# Shaping a nanobody for a Pseudomonas DUF6966 protein

The starting design is a nanobody lying against a largely helical surface of its target, a DUF6966 domain-containing protein from an unclassified Pseudomonas.

Target: MTKSISISATMIRMSALLRAGNKYEWAERLDQYRADLPHGYDFALSQIIGLYGGMGSLTDIVLYYDDQPLIDENNEFAELRTRLYELCMQH

Starting nanobody: EVQLVESGGGLVQPGGSLRLSCAASGFTIDDYLMAWFRQAPGKEREFVAESVDSDSTFYGASVVGRFTMSRDDSKNTVYLQMNSLRAEDTAVYYCAAVDVYSVNVDIDYWGQGTLVTVSS

The two are predicted to dock like this:
Amino acid sequence: MTKSISISATMIRMSALLRAGNKYEWAERLDQYRADLPHGYDFALSQIIGLYGGMGSLTDIVLYYDDQPLIDENNEFAELRTRLYELCMQH
Amino acid sequence: EVQLVESGGGLVQPGGSLRLSCAASGFTIDDYLMAWFRQAPGKEREFVAESVDSDSTFYGASVVGRFTMSRDDSKNTVYLQMNSLRAEDTAVYYCAAVDVYSVNVDIDYWGQGTLVTVSS
């Protein structure tokens, strides 16, 4: 009943981690898809789910700062990525 | 210990305006996604607006252009300015908060609600 706000909060944190890891285009894409949730929920979910497939997808992202992988941030991002998928599939 | 307290609800004529407040205590709203929901009689709870900071505010399609959500982090309070009210806006309005730094992103807190009645 309030799943859209859990999706929104998850995406907010994922966008913050993406920015910390210099993935600005990905962060902007997540922010744009999040903005669409109130206006076309089913379509927005299909766009978000679409980020999980194929080469160069959300699942391929590794976060770096100054050429070093951000260990804790990558672990958190992986957890959030899984959570986001689960939330989107709970129709 | 933690509370969200909505206020400002009441009876208003169609075309009128009303401003709701939601005061938070027991936590600071800085790190939270704050949201407004509403529930009309016999209907499911509907998303109205959300704000994670002053630059990121989103609205439900039924209220966009008429409602404005704002936050004052220094007063630990969020607001909902409701303009051009219609009969279909009649509902109990709820404030909600979600910690955006938690991997468990279920809604952490709900307010008790404040009733808005738009009556011709």
């Amino acid at each position: 009943m309030t799943k859209s706000i859990s999706i929104s909060a998850t995406m907010i944190r994922m966008s913050a981690l993406l920015r910390a890891g210099n993935k600005y285009e990905w962060a902007e894409r997540l922010d744009q898809y999040r903005a669409d949730l109130p206006h076309g929920y089913d379509f927005a979910l299909s766009q978000i789910i679409g980020l999980y497939g194929g080469m160069g997808s959300l699942t391929d992202i590794v976060l770096y700062y100054d050429d070093q992988p951000l260990i804790d941030e990558n672990n958190e991002f992986a957890e959030l990525r899984t959570r986001l998928y689960e939330l989107c599939m709970q129709h | 210990e933690v509370q969200l307290v909505e206020s400002g609800g009441g009876l208003v004529q169609p075309g009128g305006s009303l401003r709701l407040s939601c005061a938070a205590s027991g936590f600071t709203i800085d790190d939270y996604l704050m949201a407004w929901f509403r529930q009309a009689p016999g209907k499911e709870r509907e998303f109205v607006a959300e704000s994670v900071d002053s630059d990121s505010t989103f609205y439900g399609a039924s209220v966009v252009g008429r409602f404005t959500m704002s936050r004052d982090d220094s007063k630990n309070t969020v607001y909902l300015q409701m303009n051009s009210l219609r009969a279909e806006d009649t509902a109990v309005y709820y404030c909600a908060a979600v910690d955006v730094y938690s991997v468990n992103v279920d809604i952490d807190y709900w307010g008790q609600g404040t009733l808005v009645t738009v009556s011709s």

All structures and binding effects here come from computation, not experiment. Residues are numbered sequentially along each chain, without an antibody numbering scheme.

The binder's CDR1 and framework cover target I5 and its neighbours, CDR2 meets target R34, and CDR3 reaches target S6, A9 and R83. Each design is built from, and compared with, the current lead, initially this nanobody.

## Design 1

Q: What's the verdict on binder L33Y?

A: Very unfavourable, with much weaker predicted binding. In CDR1, L33 nestles among target I5, S8, A9 and I12. Tyrosine leaves no reliable pose, perhaps because its ring is too bulky.

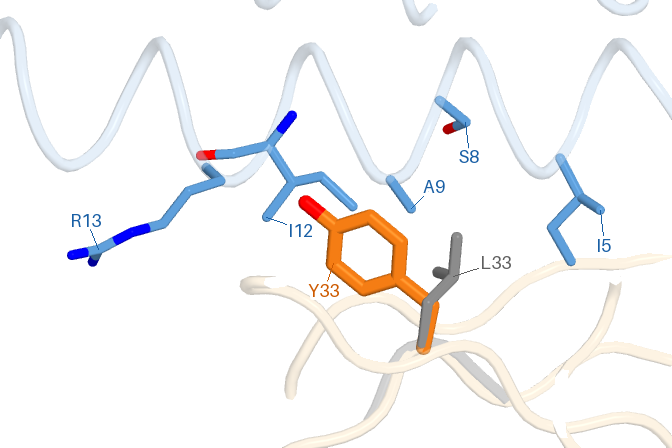
L33Y overlaid on the earlier pose near target I5, S8, A9 and I12, with the old side chain gray, the new orange and target residues blue. Each close-up shows one of several predicted models, with close polar atoms joined by dashes; the text follows the consensus of the predictions, so the two can differ.

## Design 2

Q: Would you expect binder E50R to destabilise the complex?

A: Yes, severely, the prediction says. CDR2's E50 hydrogen-bonds to target S8 and forms a salt bridge with target R34. Arginine reverses the charge, plausibly repelling R34, and the binder's placement becomes uncertain.

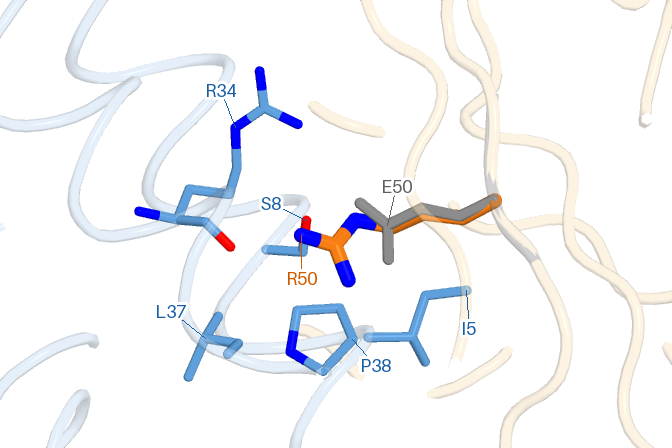
E50R overlaid on the earlier pose near target S8 and R34.

## Design 3

Q: Binder S56D with V105P: good idea or bad idea for binding?

A: Good idea: predicted affinity rises. In CDR2, D56 turns serine's hydrogen bond to target R34 into a salt bridge. P105 keeps valine's backbone hydrogen bond to target S6 and may stiffen CDR3. Binder N104 gains a hydrogen bond to target R83, and binder D106 one to target S6. Either change could be responsible, and both enter the current lead.

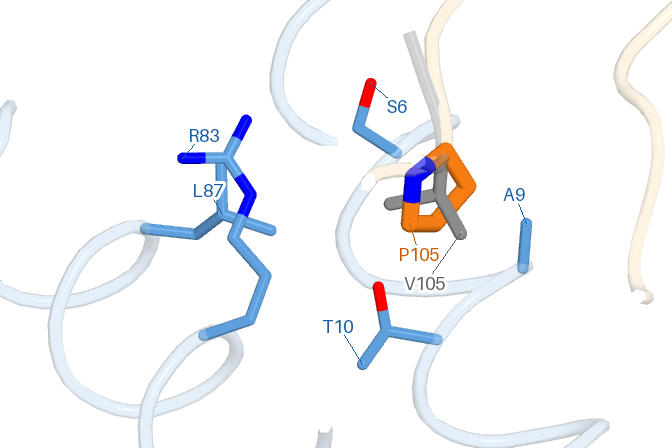
V105P beside target S6, A9 and T10.

## Design 4

Q: What's the verdict on binder E50Q with S102T?

A: Predicted binding is far weaker. The pose shifts: Q50 leaves target S8 and R34 for the backbone of target A9, while position 102, formerly grazing target L80, hydrogen-bonds to R34 through its backbone. Losing the charge may unseat the binder, though S102T could contribute.

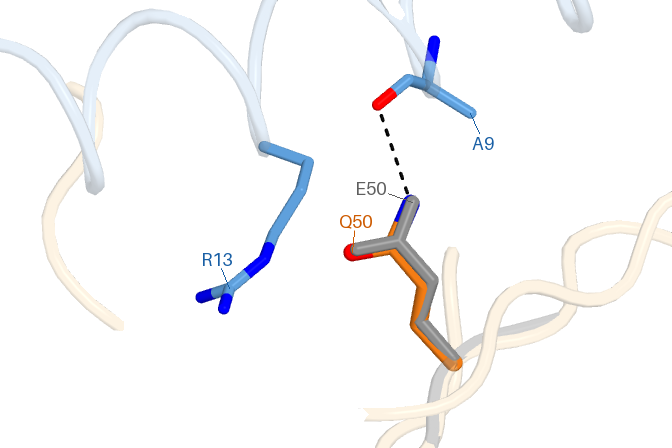
E50Q near target A9 and R13, with the old binder overlaid on the new pose.

## Design 5

Q: Would you expect binder L33V with V52W to destabilise the complex?

A: Yes, it is likely much less stable. L33 and CDR2's V52 both touch target I12, and no dependable arrangement survives shrinking one and enlarging the other. Their effects cannot be separated.

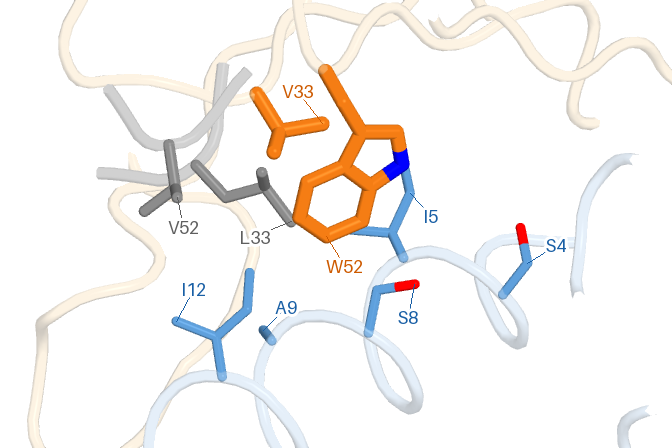
L33V and V52W near target I5, S8, A9 and I12.

## Design 6

Q: Binder D56E, Y59F and N104E: good idea or bad?

A: Bad idea; modelled binding drops. E56 keeps the salt bridge to target R34, and position 59 stays peripheral. E104 loses asparagine's hold on target R83, a possible cause, although other contacts also slip.

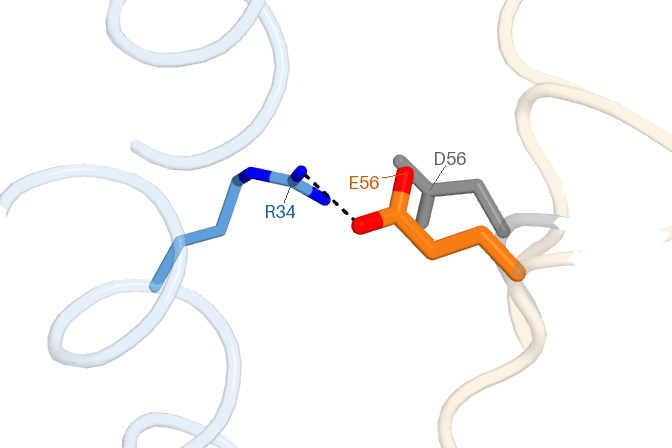
D56E beside target R34.

## Design 7

Q: What's the verdict on binder D106E?

A: Neutral, with predicted binding about unchanged. Aspartate's hydrogen bond to target S6 gives way to glancing contact with target S6 and R83, apparently at little cost. The current lead stays.

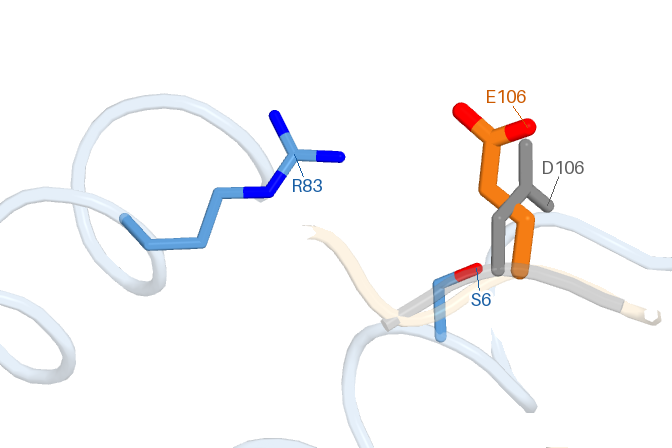
D106E near target S6 and R83.

## Design 8

Q: Would you expect binder Y59F alone to destabilise the complex?

A: No, stability likely stays about the same. Either ring only brushes target P38 and H39, so the hydroxyl seems dispensable. This points to the other changes for design 6's decline.

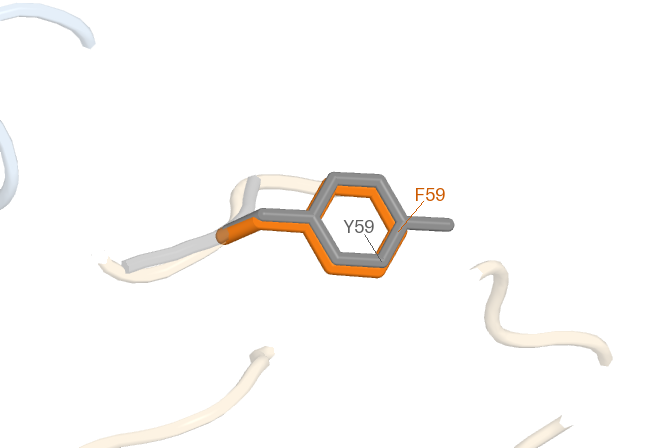
Y59F, with no target residue close enough to draw.

## Design 9

Q: Binder L33R: good idea or bad?

A: Bad idea; predicted binding falls sharply, and no convincing pose emerges. A long, charged side chain probably suits the greasy patch around target I5 and I12 poorly.

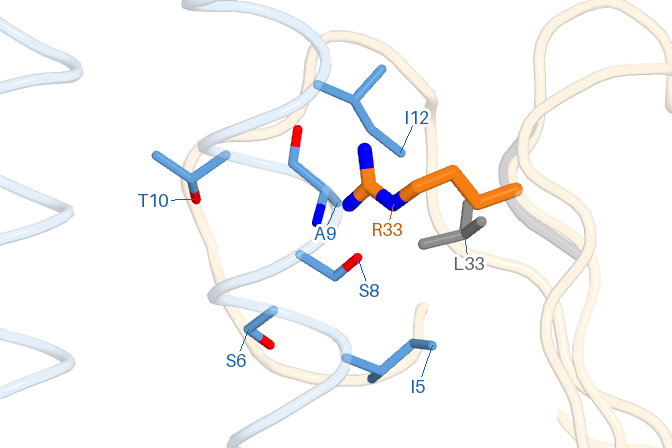
L33R overlaid on the earlier pose near target I5, A9 and I12.

## Design 10

Q: What's the verdict on binder L33A?

A: Strongly unfavourable for modelled binding, with no settled placement. Alanine probably leaves a gap where leucine meets target I5 and I12. Smaller and larger replacements both fail, suggesting a closely fitted site.

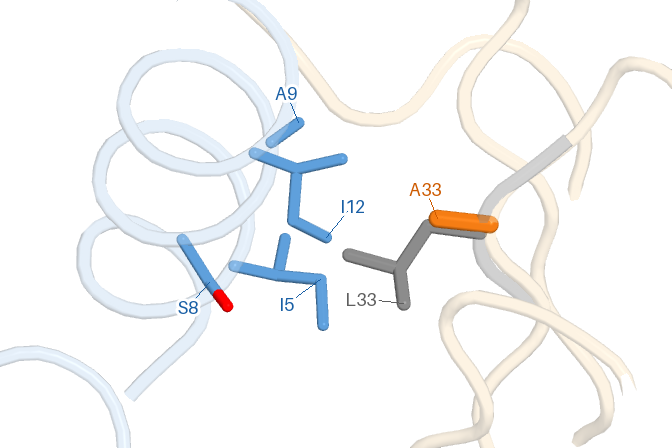
L33A overlaid on the earlier pose near target I5, S8, A9 and I12.

## Design 11

Q: Would you expect binder E50V with D56T to destabilise the complex?

A: Yes, greatly, according to the prediction, which finds no trustworthy pose. Both carboxylates that pair with target R34 disappear, plausibly leaving its charge unmatched.

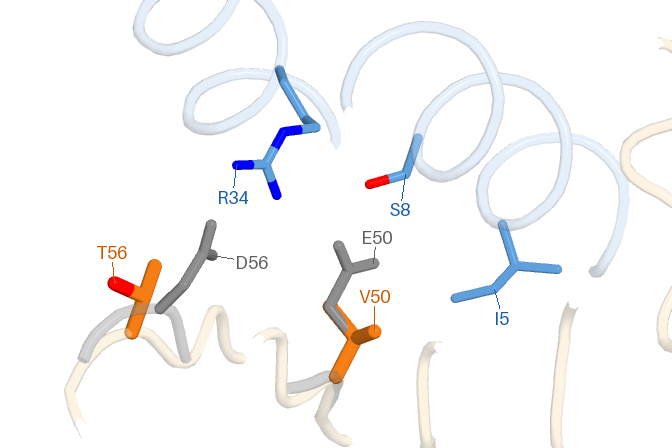
E50V and D56T overlaid on the earlier pose near target S8 and R34.

## Design 12

Q: Binder D56E, F58Y and V103W: good idea or bad?

A: Bad idea; computed binding plunges and the pose is unresolved. Beforehand, D56 and F58 engage target R34, while CDR3's V103 skims target E79, L80 and R83. Design 6 holds a pose with E56, so suspicion leans toward the enlarged side chains.

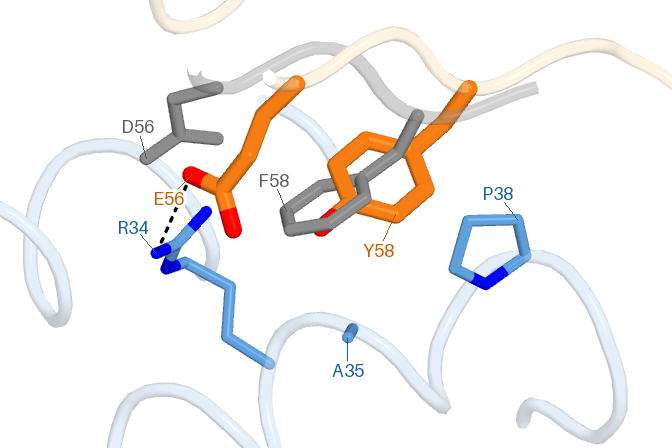
F58Y and D56E near target R34, A35 and P38.

## Design 13

Q: What's the verdict on binder D56F with V103T?

A: Much weaker predicted binding, without a credible pose. Phenylalanine cannot replace aspartate's salt bridge to target R34, and threonine adds polarity near target L80. Either might matter.

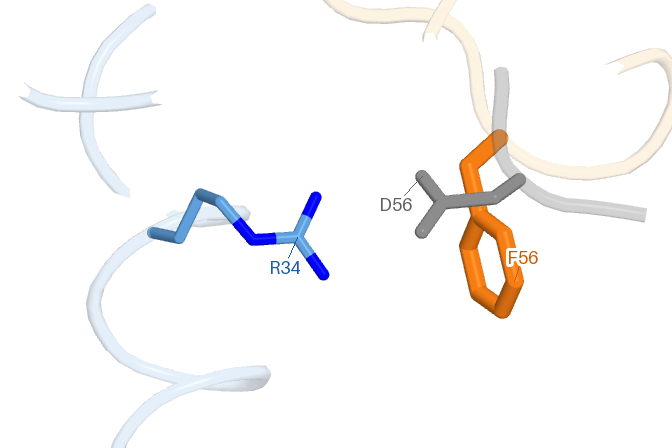
D56F beside target R34.

## Design 14

Q: Would you expect binder V100W to destabilise the complex?

A: Yes, it is likely heavily destabilised. CDR3's V100 rests against target A9 and I12. With tryptophan the binder finds no clear seat, perhaps for lack of room against the helix.

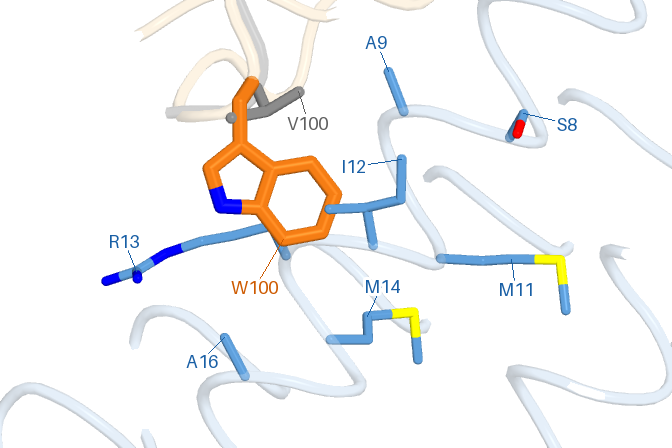
V100W overlaid on the earlier pose near target A9, I12 and R13.

## Design 15

Q: Binder V52F with F58Y: good idea or bad?

A: Neither, really: predicted binding holds about steady, so neither is kept. F52 still touches target I12, and Y58 retains target A35 but not R34. Tyrosine's tolerance here makes V103W a likelier suspect in design 12.

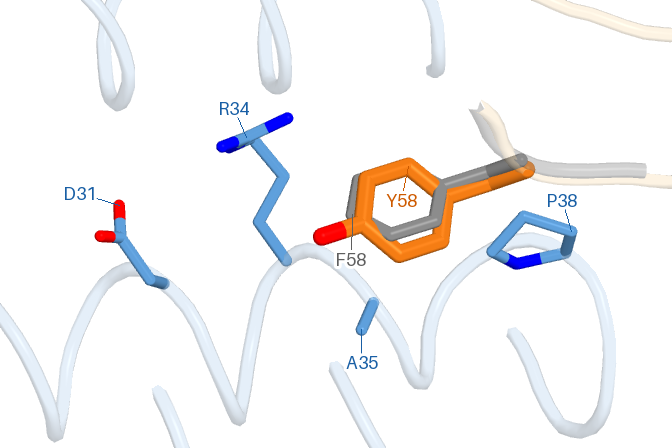
F58Y near target D31, R34 and A35.

## Design 16

Q: What's the verdict on binder F58R?

A: Neutral; modelled binding hardly moves, and the current lead stands. Arginine keeps phenylalanine's contact with target A35 but brings positive charge close to target R34. The contacts don't explain why this is tolerated.

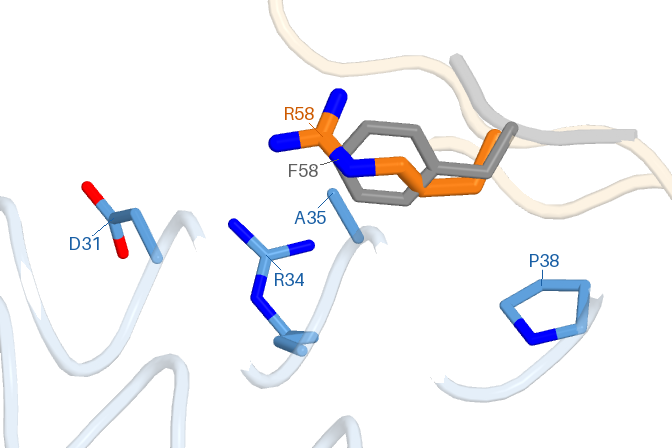
F58R near target D31, R34 and A35.

## Design 17

Q: Would you expect binder D99N, V103I and D106E to destabilise the complex?

A: No, the complex is likely stabilised, and all three join the current lead. Position 106 trades its hydrogen bond to target S6 for a salt bridge with target R83. Position 99 still makes no lasting target contact, and 103 remains marginal. D106E alone is neutral, so the gain seems to need one or both companions.

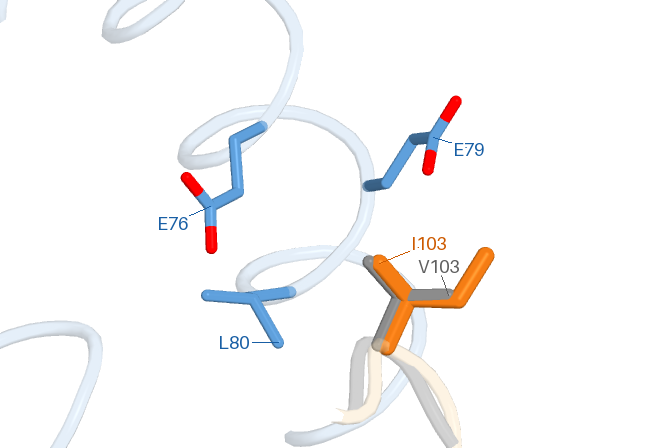
V103I near target E76, E79 and L80.

## Design 18

Q: Binder F58L: good idea or bad?

A: Good idea: predicted affinity rises, and the change is kept. Leucine lies against target R34 and A35 just as phenylalanine does. It may fit more comfortably, but the contacts alone don't explain the gain.

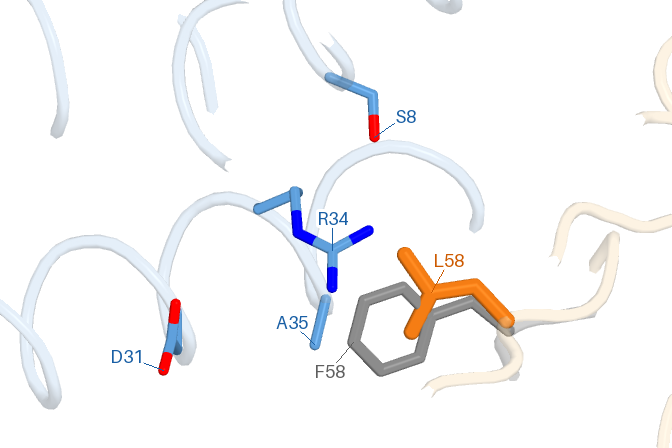
F58L near target R34 and A35.

## What this target wants

Design 18 is the best overall, carrying S56D, F58L, D99N, V103I, V105P and D106E. It has a confidently modelled interface and far better predicted binding than the start.

Final nanobody: EVQLVESGGGLVQPGGSLRLSCAASGFTIDDYLMAWFRQAPGKEREFVAESVDSDDTLYGASVVGRFTMSRDDSKNTVYLQMNSLRAEDTAVYYCAAVNVYSINPEIDYWGQGTLVTVSS

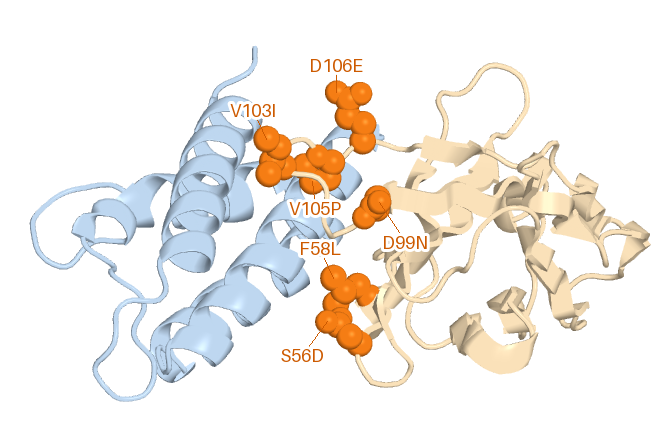
The final complex, with the target pale blue, the binder pale orange and side chains that differ from the start as orange spheres.

The predictions favor a snug hydrophobic cover over target I5, A9 and I12, centred on leucine at binder position 33. Binder A35, F37, V52, V98 and I107 complete it, and V100 fares far better than tryptophan.

Around target R34, they favor negative charge from binder E50, which also hydrogen-bonds to target S8, and D56. Binder position 58 accepts varied side chains, with leucine preferred. In CDR3, the favored combination sets P105 against target S6, A9 and T10, and N104 and E106 against target R83, though none earns credit alone.

The predictions argue against replacing binder L33, removing the acids facing target R34, or introducing tryptophan at binder position 100 and possibly 52 or 103.